The target is a PepSY domain-containing protein from a Gammaproteobacteria bacterium.

Target sequence: MDNSEAIEILSEELDKYRGKAYSELKTLATGQPIGKEVRTYNDADYNVEVVVDWVDQPDGNIKVLAFIEDGEMRSFFPLSKQFIKTPEDTFLED

Starting minibinder: PVEETIKEALKLVEGFEKNGMDPNDVKDQLAEILKGLSPEDAKEVLRELQIAAEMMPDKEDEEEMLAVLKELADEAKKRAEEEEKANQ

Modelled complex:
Amino acid sequence: MDNSEAIEILSEELDKYRGKAYSELKTLATGQPIGKEVRTYNDADYNVEVVVDWVDQPDGNIKVLAFIEDGEMRSFFPLSKQFIKTPEDTFLED
Amino acid sequence: PVEETIKEALKLVEGFEKNGMDPNDVKDQLAEILKGLSPEDAKEVLRELQIAAEMMPDKEDEEEMLAVLKELADEAKKRAEEEEKANQ
């Protein structure tokens, strides 16, 4: 897996979630992975999964966490990136 | 089923975070759980543990648990590679 490419994909995917309002992220805060396949122009396939969940308690801060792997069954610790959205619709540092 | 294994593993992570369980004891007990799993199940369990660690409010706890999980992931990877070699 090319780490630079994987980090770019993670950032692009998280940007889609950064664009969502807190109220929308709240509807997604189930803790269940949301998966998708991302194909690059180099014909590499990546699997990206996003988890949206509460940091401490419901109606508080929401964390959006994304994982990426290259589809190999031997990837035991995938790369990840994250951000936190507050009820005031602001971001905390990731 | 893997779901019950995930619950068992998450209790150990909770023991570290909330009850002050020794991280070496947590590592050892998680290692025993992971040894009993297929490579696919071990990856699923490790993934759920990584999520739990990254959701910890205390950054020192998060970093310590992620280090434990990295070691367990390396061991699980080594075990999967040895199993593959043994089947040749």

All structures and binding effects here are predicted by computation, and none is measured in the laboratory.

## Step 1: Positions 39, 43, 54 and 73

The binder's edits are proline 39 to methionine, lysine 43 to glutamate, glutamate 54 to aspartate and alanine 73 to glutamate. Pro39, Lys43 and Ala73 meet the target's loop around Phe76, while Glu54 hydrogen-bonds to target Lys63 and Ser80.

The predicted verdict is reduced binding, and the starting design remains the current lead. No reliable pose emerges. Acids may suit the aromatic loop poorly, but no edit is tested alone.

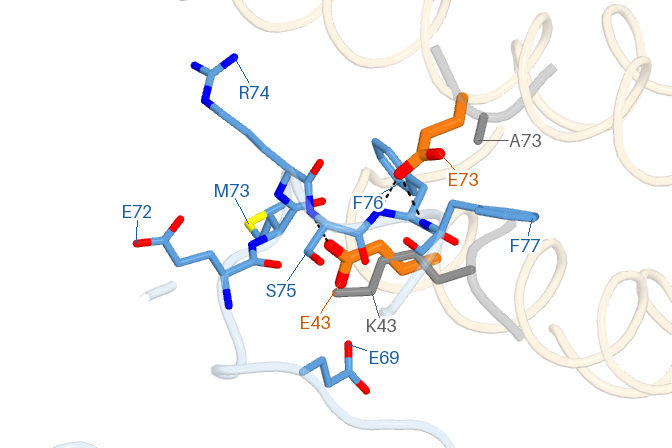
Lysine 43 and alanine 73 to glutamate near target Met73 through Phe77, with old side chains gray, new ones orange and target residues blue. Each close-up shows one of several predicted models, with close polar atoms joined by dashes; a bond that most other predictions lack is treated as absent in the text.

## Step 2: Position 62

The edit is glutamate 62 to arginine, in binder helix 4. Glu62 only grazes target Gln82.

The model says this greatly strengthens the interface, and the variant becomes the current lead. Arg62 forms a salt bridge with target Asp94. Trading an acid for a base near that aspartate probably outweighs the like charge of nearby target Lys63.

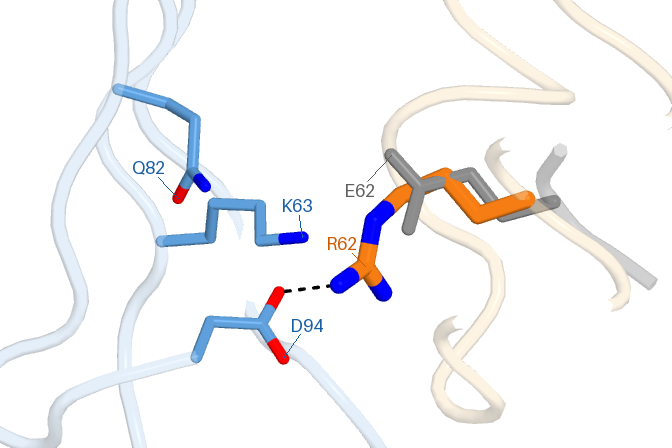
Glutamate 62 to arginine, with target Lys63, Gln82 and Asp94.

## Step 3: Position 55

The edit is methionine 55 to aspartate, in binder helix 3. Met55 rests against target Asp53, Lys63 and Leu65.

When this is modeled, the complex is strongly destabilized, so the edit is dropped. The binder finds no convincing placement. Aspartate likely gives up nonpolar packing while bringing a negative charge toward target Asp53.

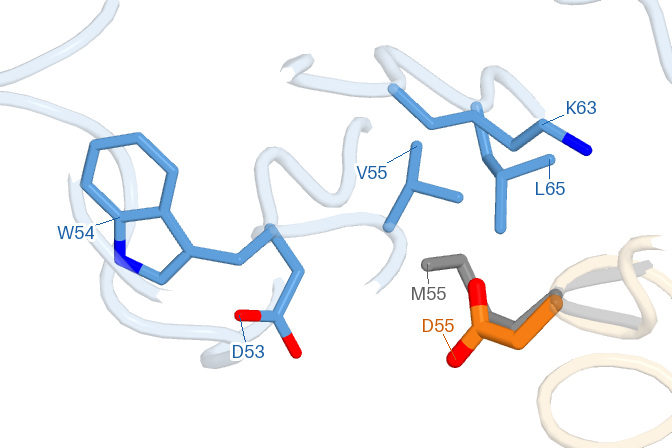
Methionine 55 to aspartate, overlaid on the earlier pose, with target Asp53, Lys63 and Leu65.

## Step 4: Position 76

The edit is alanine 76 to valine, in binder helix 4. Ala76 lies against the target's Phe76.

The variant's predicted affinity stays about level with the current lead, which keeps alanine. Valine touches the same ring, so the extra bulk seems tolerated but unrewarded.

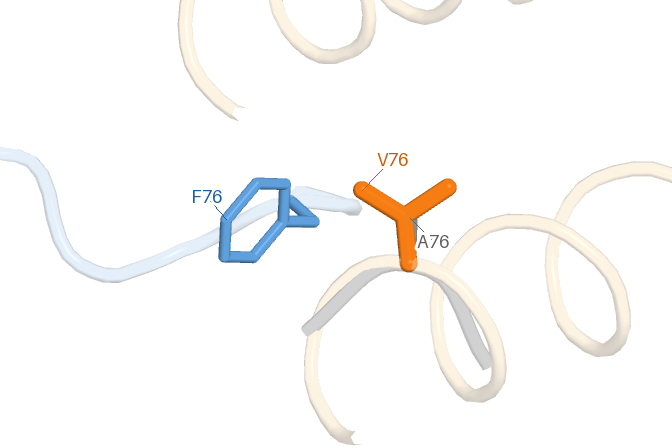
Alanine 76 to valine, with target Phe76.

## Step 5: Positions 54 and 70

The binder's edits are glutamate 54 to glutamine and lysine 70 to arginine. Glu54 touches target Leu65 and hydrogen-bonds to Ser80 and, through its backbone, Lys63. Lys70 lies on target Phe77.

Our model suggests that the pair has little effect on recognition, and neither edit is kept. Both new residues reproduce the old contacts, so position 54 may need reach and hydrogen bonding more than charge.

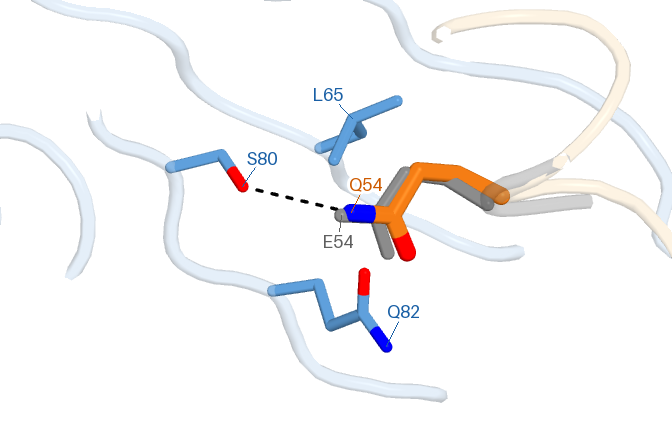
Glutamate 54 to glutamine, with target Leu65, Ser80 and Gln82.

## Step 6: Position 50

The edit is glutamine 50 to histidine, in binder helix 3. Gln50 contacts target Phe67, Phe77 and Pro78, and hydrogen-bonds to the proline's backbone.

The computed verdict is improved binding, and His50 joins the current lead. It loses the hydrogen bond but stays against both phenylalanines. A flat ring plausibly suits these aromatic neighbors better than a flexible amide.

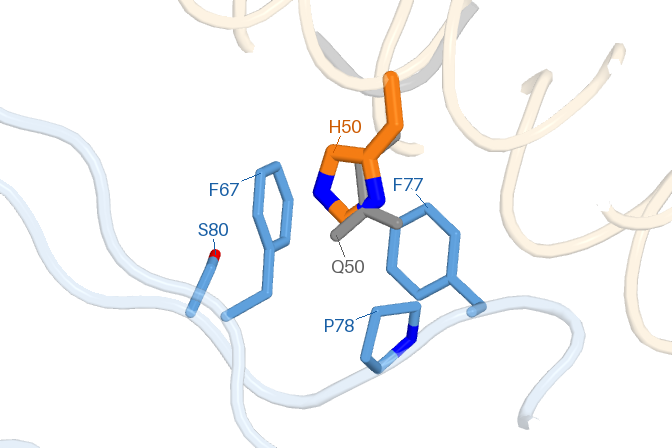
Glutamine 50 to histidine, with target Phe67, Phe77 and Pro78.

## Step 7: Position 47

The edit is arginine 47 to asparagine, in binder helix 3. Arg47 forms salt bridges with target Glu49 and Glu69 and touches Phe67, but sits near the positive Arg74.

The model says the interface is about as strong as before, and arginine stays. Asn47 merely brushes target Ser75, Phe76 and Pro78. Relief of repulsion, along with added packing by binder His50, Glu54 and Leu66, may offset the lost bridges.

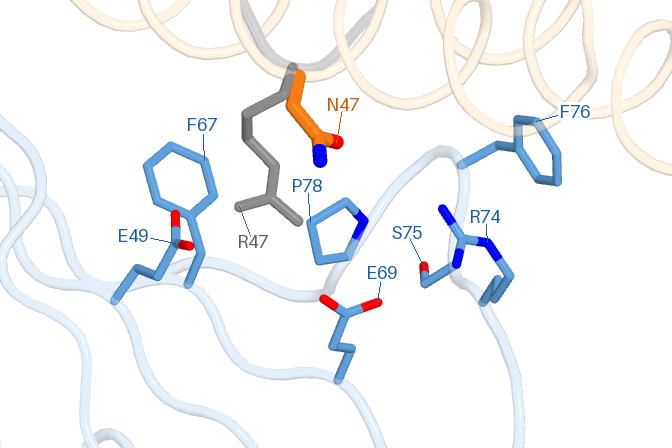
Arginine 47 to asparagine, with target Glu49, Phe67, Glu69 and Arg74.

## Step 8: Positions 19 and 57

The edits are asparagine 19 to aspartate, in binder helix 1, and proline 57 to lysine, in the loop after helix 3. Neither old residue has a lasting target contact.

When the pair is modeled, the complex is stabilized, and both edits enter the current lead. Lys57 forms a salt bridge with target Asp56, while Asp19 makes no steady contact. The bridge is the likelier cause, though it is not tested separately.

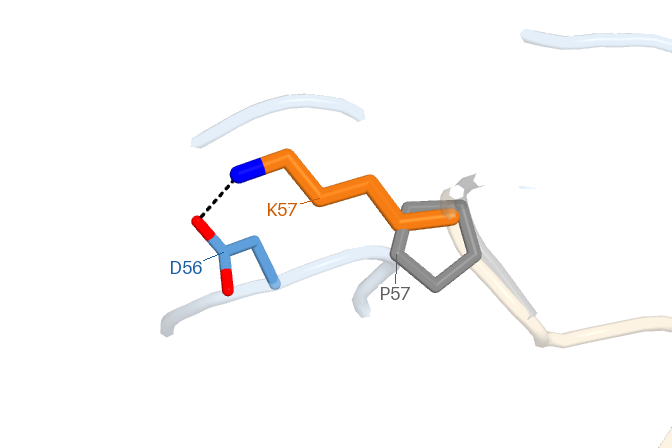
Proline 57 to lysine, with target Asp56.

## Step 9: Positions 47, 54, 76 and 77

The binder's edits are arginine 47 to methionine, glutamate 54 to tyrosine, alanine 76 to serine and lysine 77 to arginine. Arg47 pairs with target Glu49 and Glu69, Glu54 bonds to target Ser80, and the other two touch target Phe76.

Predicted affinity sinks far below the current lead, and the set is discarded. Met47 trades salt bridges for packing, Tyr54 loses the Ser80 bond, and Ser76 and Arg77 still meet the phenylalanine. Since Asn47 sheds those bridges without predicted cost, their loss alone is an unlikely explanation.

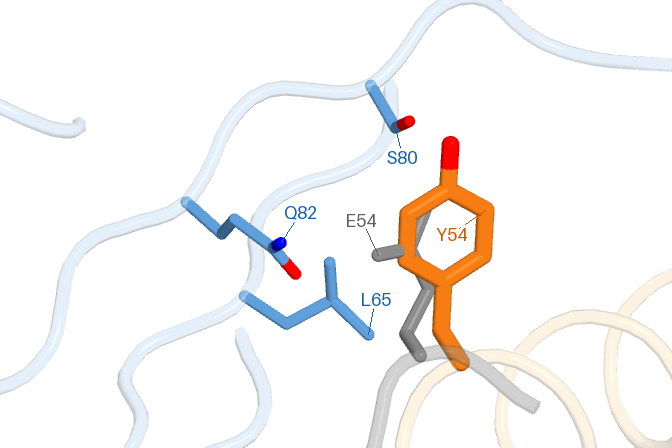
Glutamate 54 to tyrosine, with target Leu65, Ser80 and Gln82.

## Step 10: Positions 47, 57, 62 and 76

The binder's edits are arginine 47 to leucine, lysine 57 to leucine, arginine 62 to glutamate and alanine 76 to serine. The three basic residues pair with target acids, and Ala76 touches target Phe76.

Our model suggests that the set severely hinders recognition, so none of it is kept. Leu47 meets target Phe67 and Ser76 keeps its contact, but all these salt bridges vanish. Glu62 now faces the like charge of target Asp94, and this reversal of step 2 probably explains much of the drop.

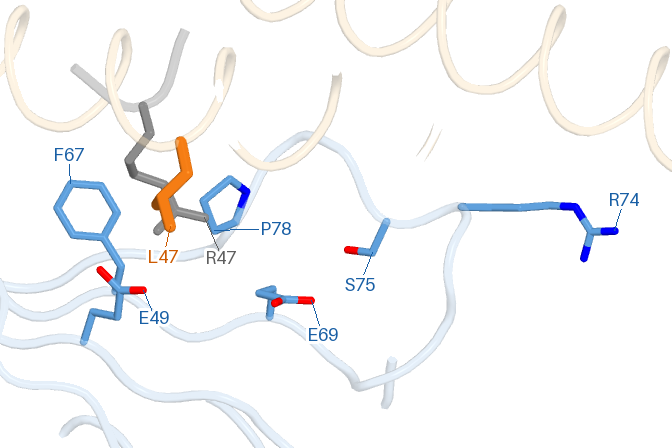
Arginine 47 to leucine, with target Glu49, Phe67 and Glu69.

## Step 11: Positions 43, 54, 66 and 76

The binder's edits are lysine 43 to arginine, glutamate 54 to arginine, leucine 66 to arginine and alanine 76 to tyrosine. Lys43 hydrogen-bonds to the backbone of target Arg74 and, like Ala76, touches target Phe76. Glu54 bonds to target Lys63 and Ser80, and Leu66 skims target Phe77.

The predicted verdict is sharply reduced binding, and the current lead stands. No dependable pose is found. Tyr76 might crowd the phenylalanine, or Arg54 might repel target Lys63.

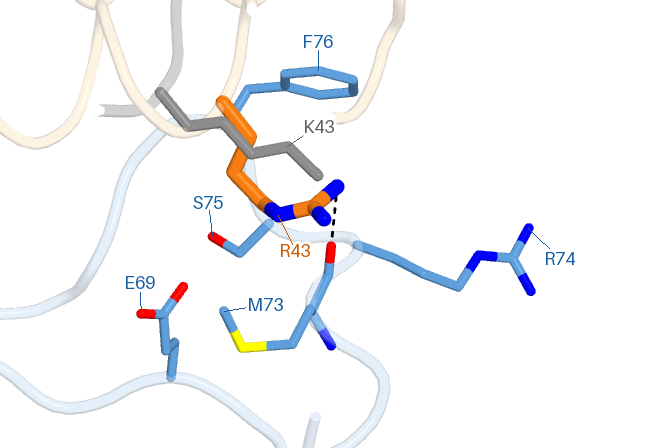
Lysine 43 to arginine, with target Arg74, Ser75 and Phe76.

## Step 12: Positions 7, 32, 43 and 48

The binder's edits are lysine 7 to glutamate, glutamate 32 to lysine, lysine 43 to arginine and glutamate 48 to histidine. Only Lys43 steadily contacts the target, at Arg74 and Phe76.

The model says the set strengthens the interface, and all four edits pass into the current lead. Arg43 adds contact with target Ser75 but lacks the backbone hydrogen bond, and the others still make no steady contact. The contacts do not clearly explain the gain, though Arg43 alone now seems unlikely to account for step 11.

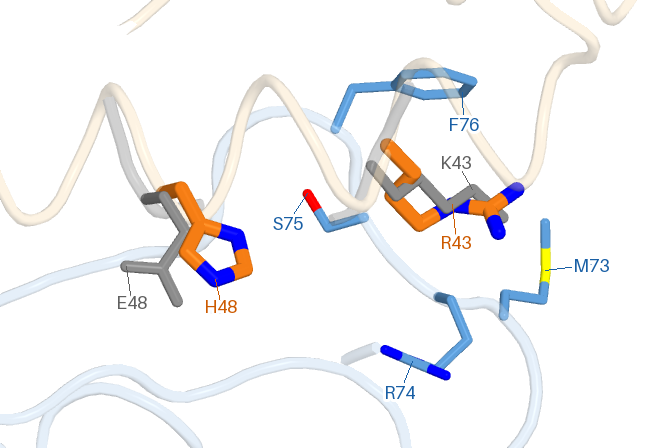
Lysine 43 to arginine and glutamate 48 to histidine, with target Arg74, Ser75 and Phe76.

## Step 13: Positions 43, 62, 66 and 77

The binder's edits are arginine 43 to tyrosine, arginine 62 to isoleucine, leucine 66 to threonine and lysine 77 to glycine. Arg43 and Lys77 contact the target's Phe76 loop, Arg62 pairs with target Asp94, and Leu66 grazes target Phe77.

When these are modeled, the complex is greatly destabilized, and they are set aside. Thr66 rests on target Phe77 and Tyr43 keeps only Phe76, but binder positions 76, 77 and 80 lose that ring. Ile62 cannot form the salt bridge. Both losses may matter, and glycine may also loosen helix 4.

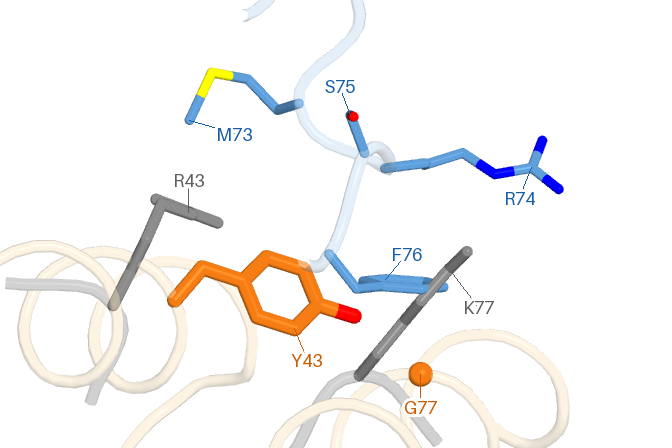
Arginine 43 to tyrosine and lysine 77 to glycine, with target Arg74, Ser75 and Phe76.

## Step 14: Position 51

The edit is isoleucine 51 to glutamine, in binder helix 3. Ile51 sits against the target's Val51 and Phe67.

Predicted affinity stays roughly level with the current lead, so isoleucine remains. Gln51 keeps both contacts and hydrogen-bonds to the backbone of target Gly31, while binder Met55 loses target Leu65. These changes may cancel.

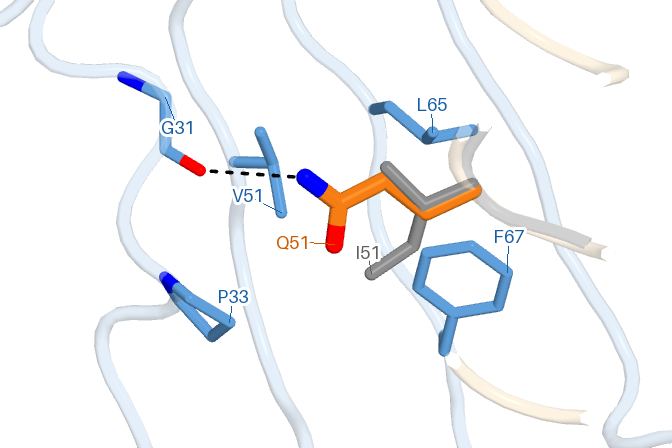
Isoleucine 51 to glutamine, with target Gly31, Val51 and Phe67.

## Step 15: Positions 46 and 66

The binder's edits are leucine 46 to threonine and leucine 66 to phenylalanine. Leu46 presses on target Phe76, and Leu66 lightly touches target Phe77.

Our model suggests that the pair badly hinders recognition, and both leucines stay. The pose is too uncertain to read contacts from. Threonine may cover Phe76 poorly, or the larger residue at 66 may disturb helix packing.

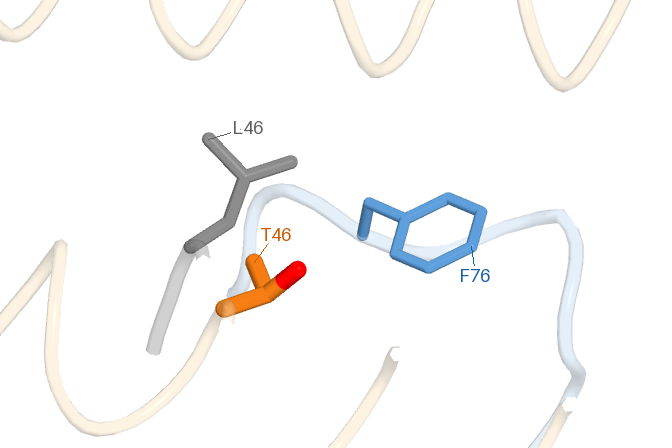
Leucine 46 to threonine, with target Phe76.

## Step 16: Position 62

The edit is arginine 62 to tyrosine. Binder Arg62 pairs with target Asp94, close to target Lys63.

The computed verdict is much weaker binding, and arginine is retained. Tyr62 has no stable target contact, and binder His50 and Met55 lose some packing. Together with step 2, this points to positive charge, rather than size, as what the site needs.

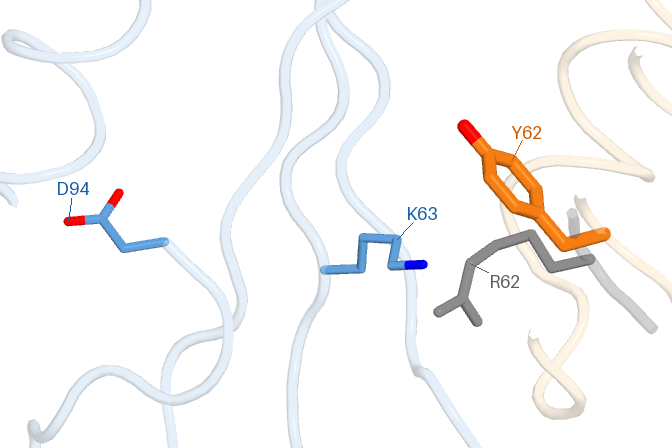
Arginine 62 to tyrosine, with target Lys63 and Asp94.

## What the predictions favor

The best design comes from step 12 and also carries the edits of steps 2, 6 and 8. It is predicted to bind far better than the start, with a confidently modeled interface.

Final sequence: PVEETIEEALKLVEGFEKDGMDPNDVKDQLAKILKGLSPEDAREVLRHLHIAAEMMKDKEDREEMLAVLKELADEAKKRAEEEEKANQ

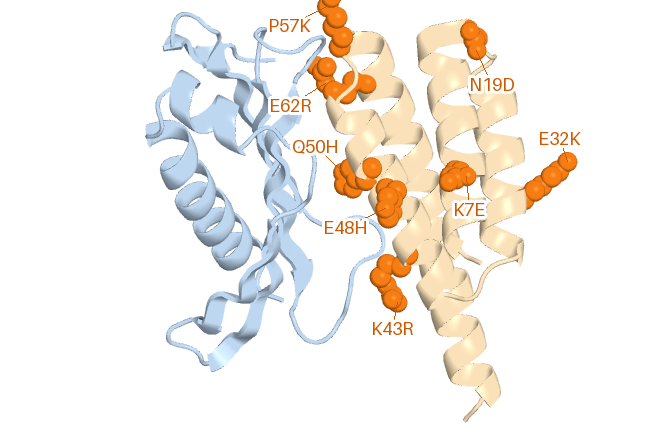
The final complex, with the target pale blue, the binder pale orange and side chains that differ from the start as orange spheres.

The predictions favor binder helices 3 and 4 enclosing the target's Phe76 and Phe77, using Leu46, the small Ala73 and Ala76, and the long side chains at 43, 70 and 77. Histidine is preferred over glutamine at binder position 50, against target Phe67 and Phe77. Binder Met55 supplies uncharged packing, and position 54 appears to accept glutamate or glutamine for its bond to target Ser80. Binder positions 47 and 51 tolerate asparagine and glutamine, respectively.

Positive charge is favored opposite the target's loop aspartates: most clearly binder Arg62 at Asp94, and probably Lys57 at Asp56. The clearest things to avoid are aspartate at binder position 55 and loss of the arginine at 62. Acids, glycine or reduced nonpolar cover around target Phe76 also look unfavorable, though that evidence comes only from combined edits.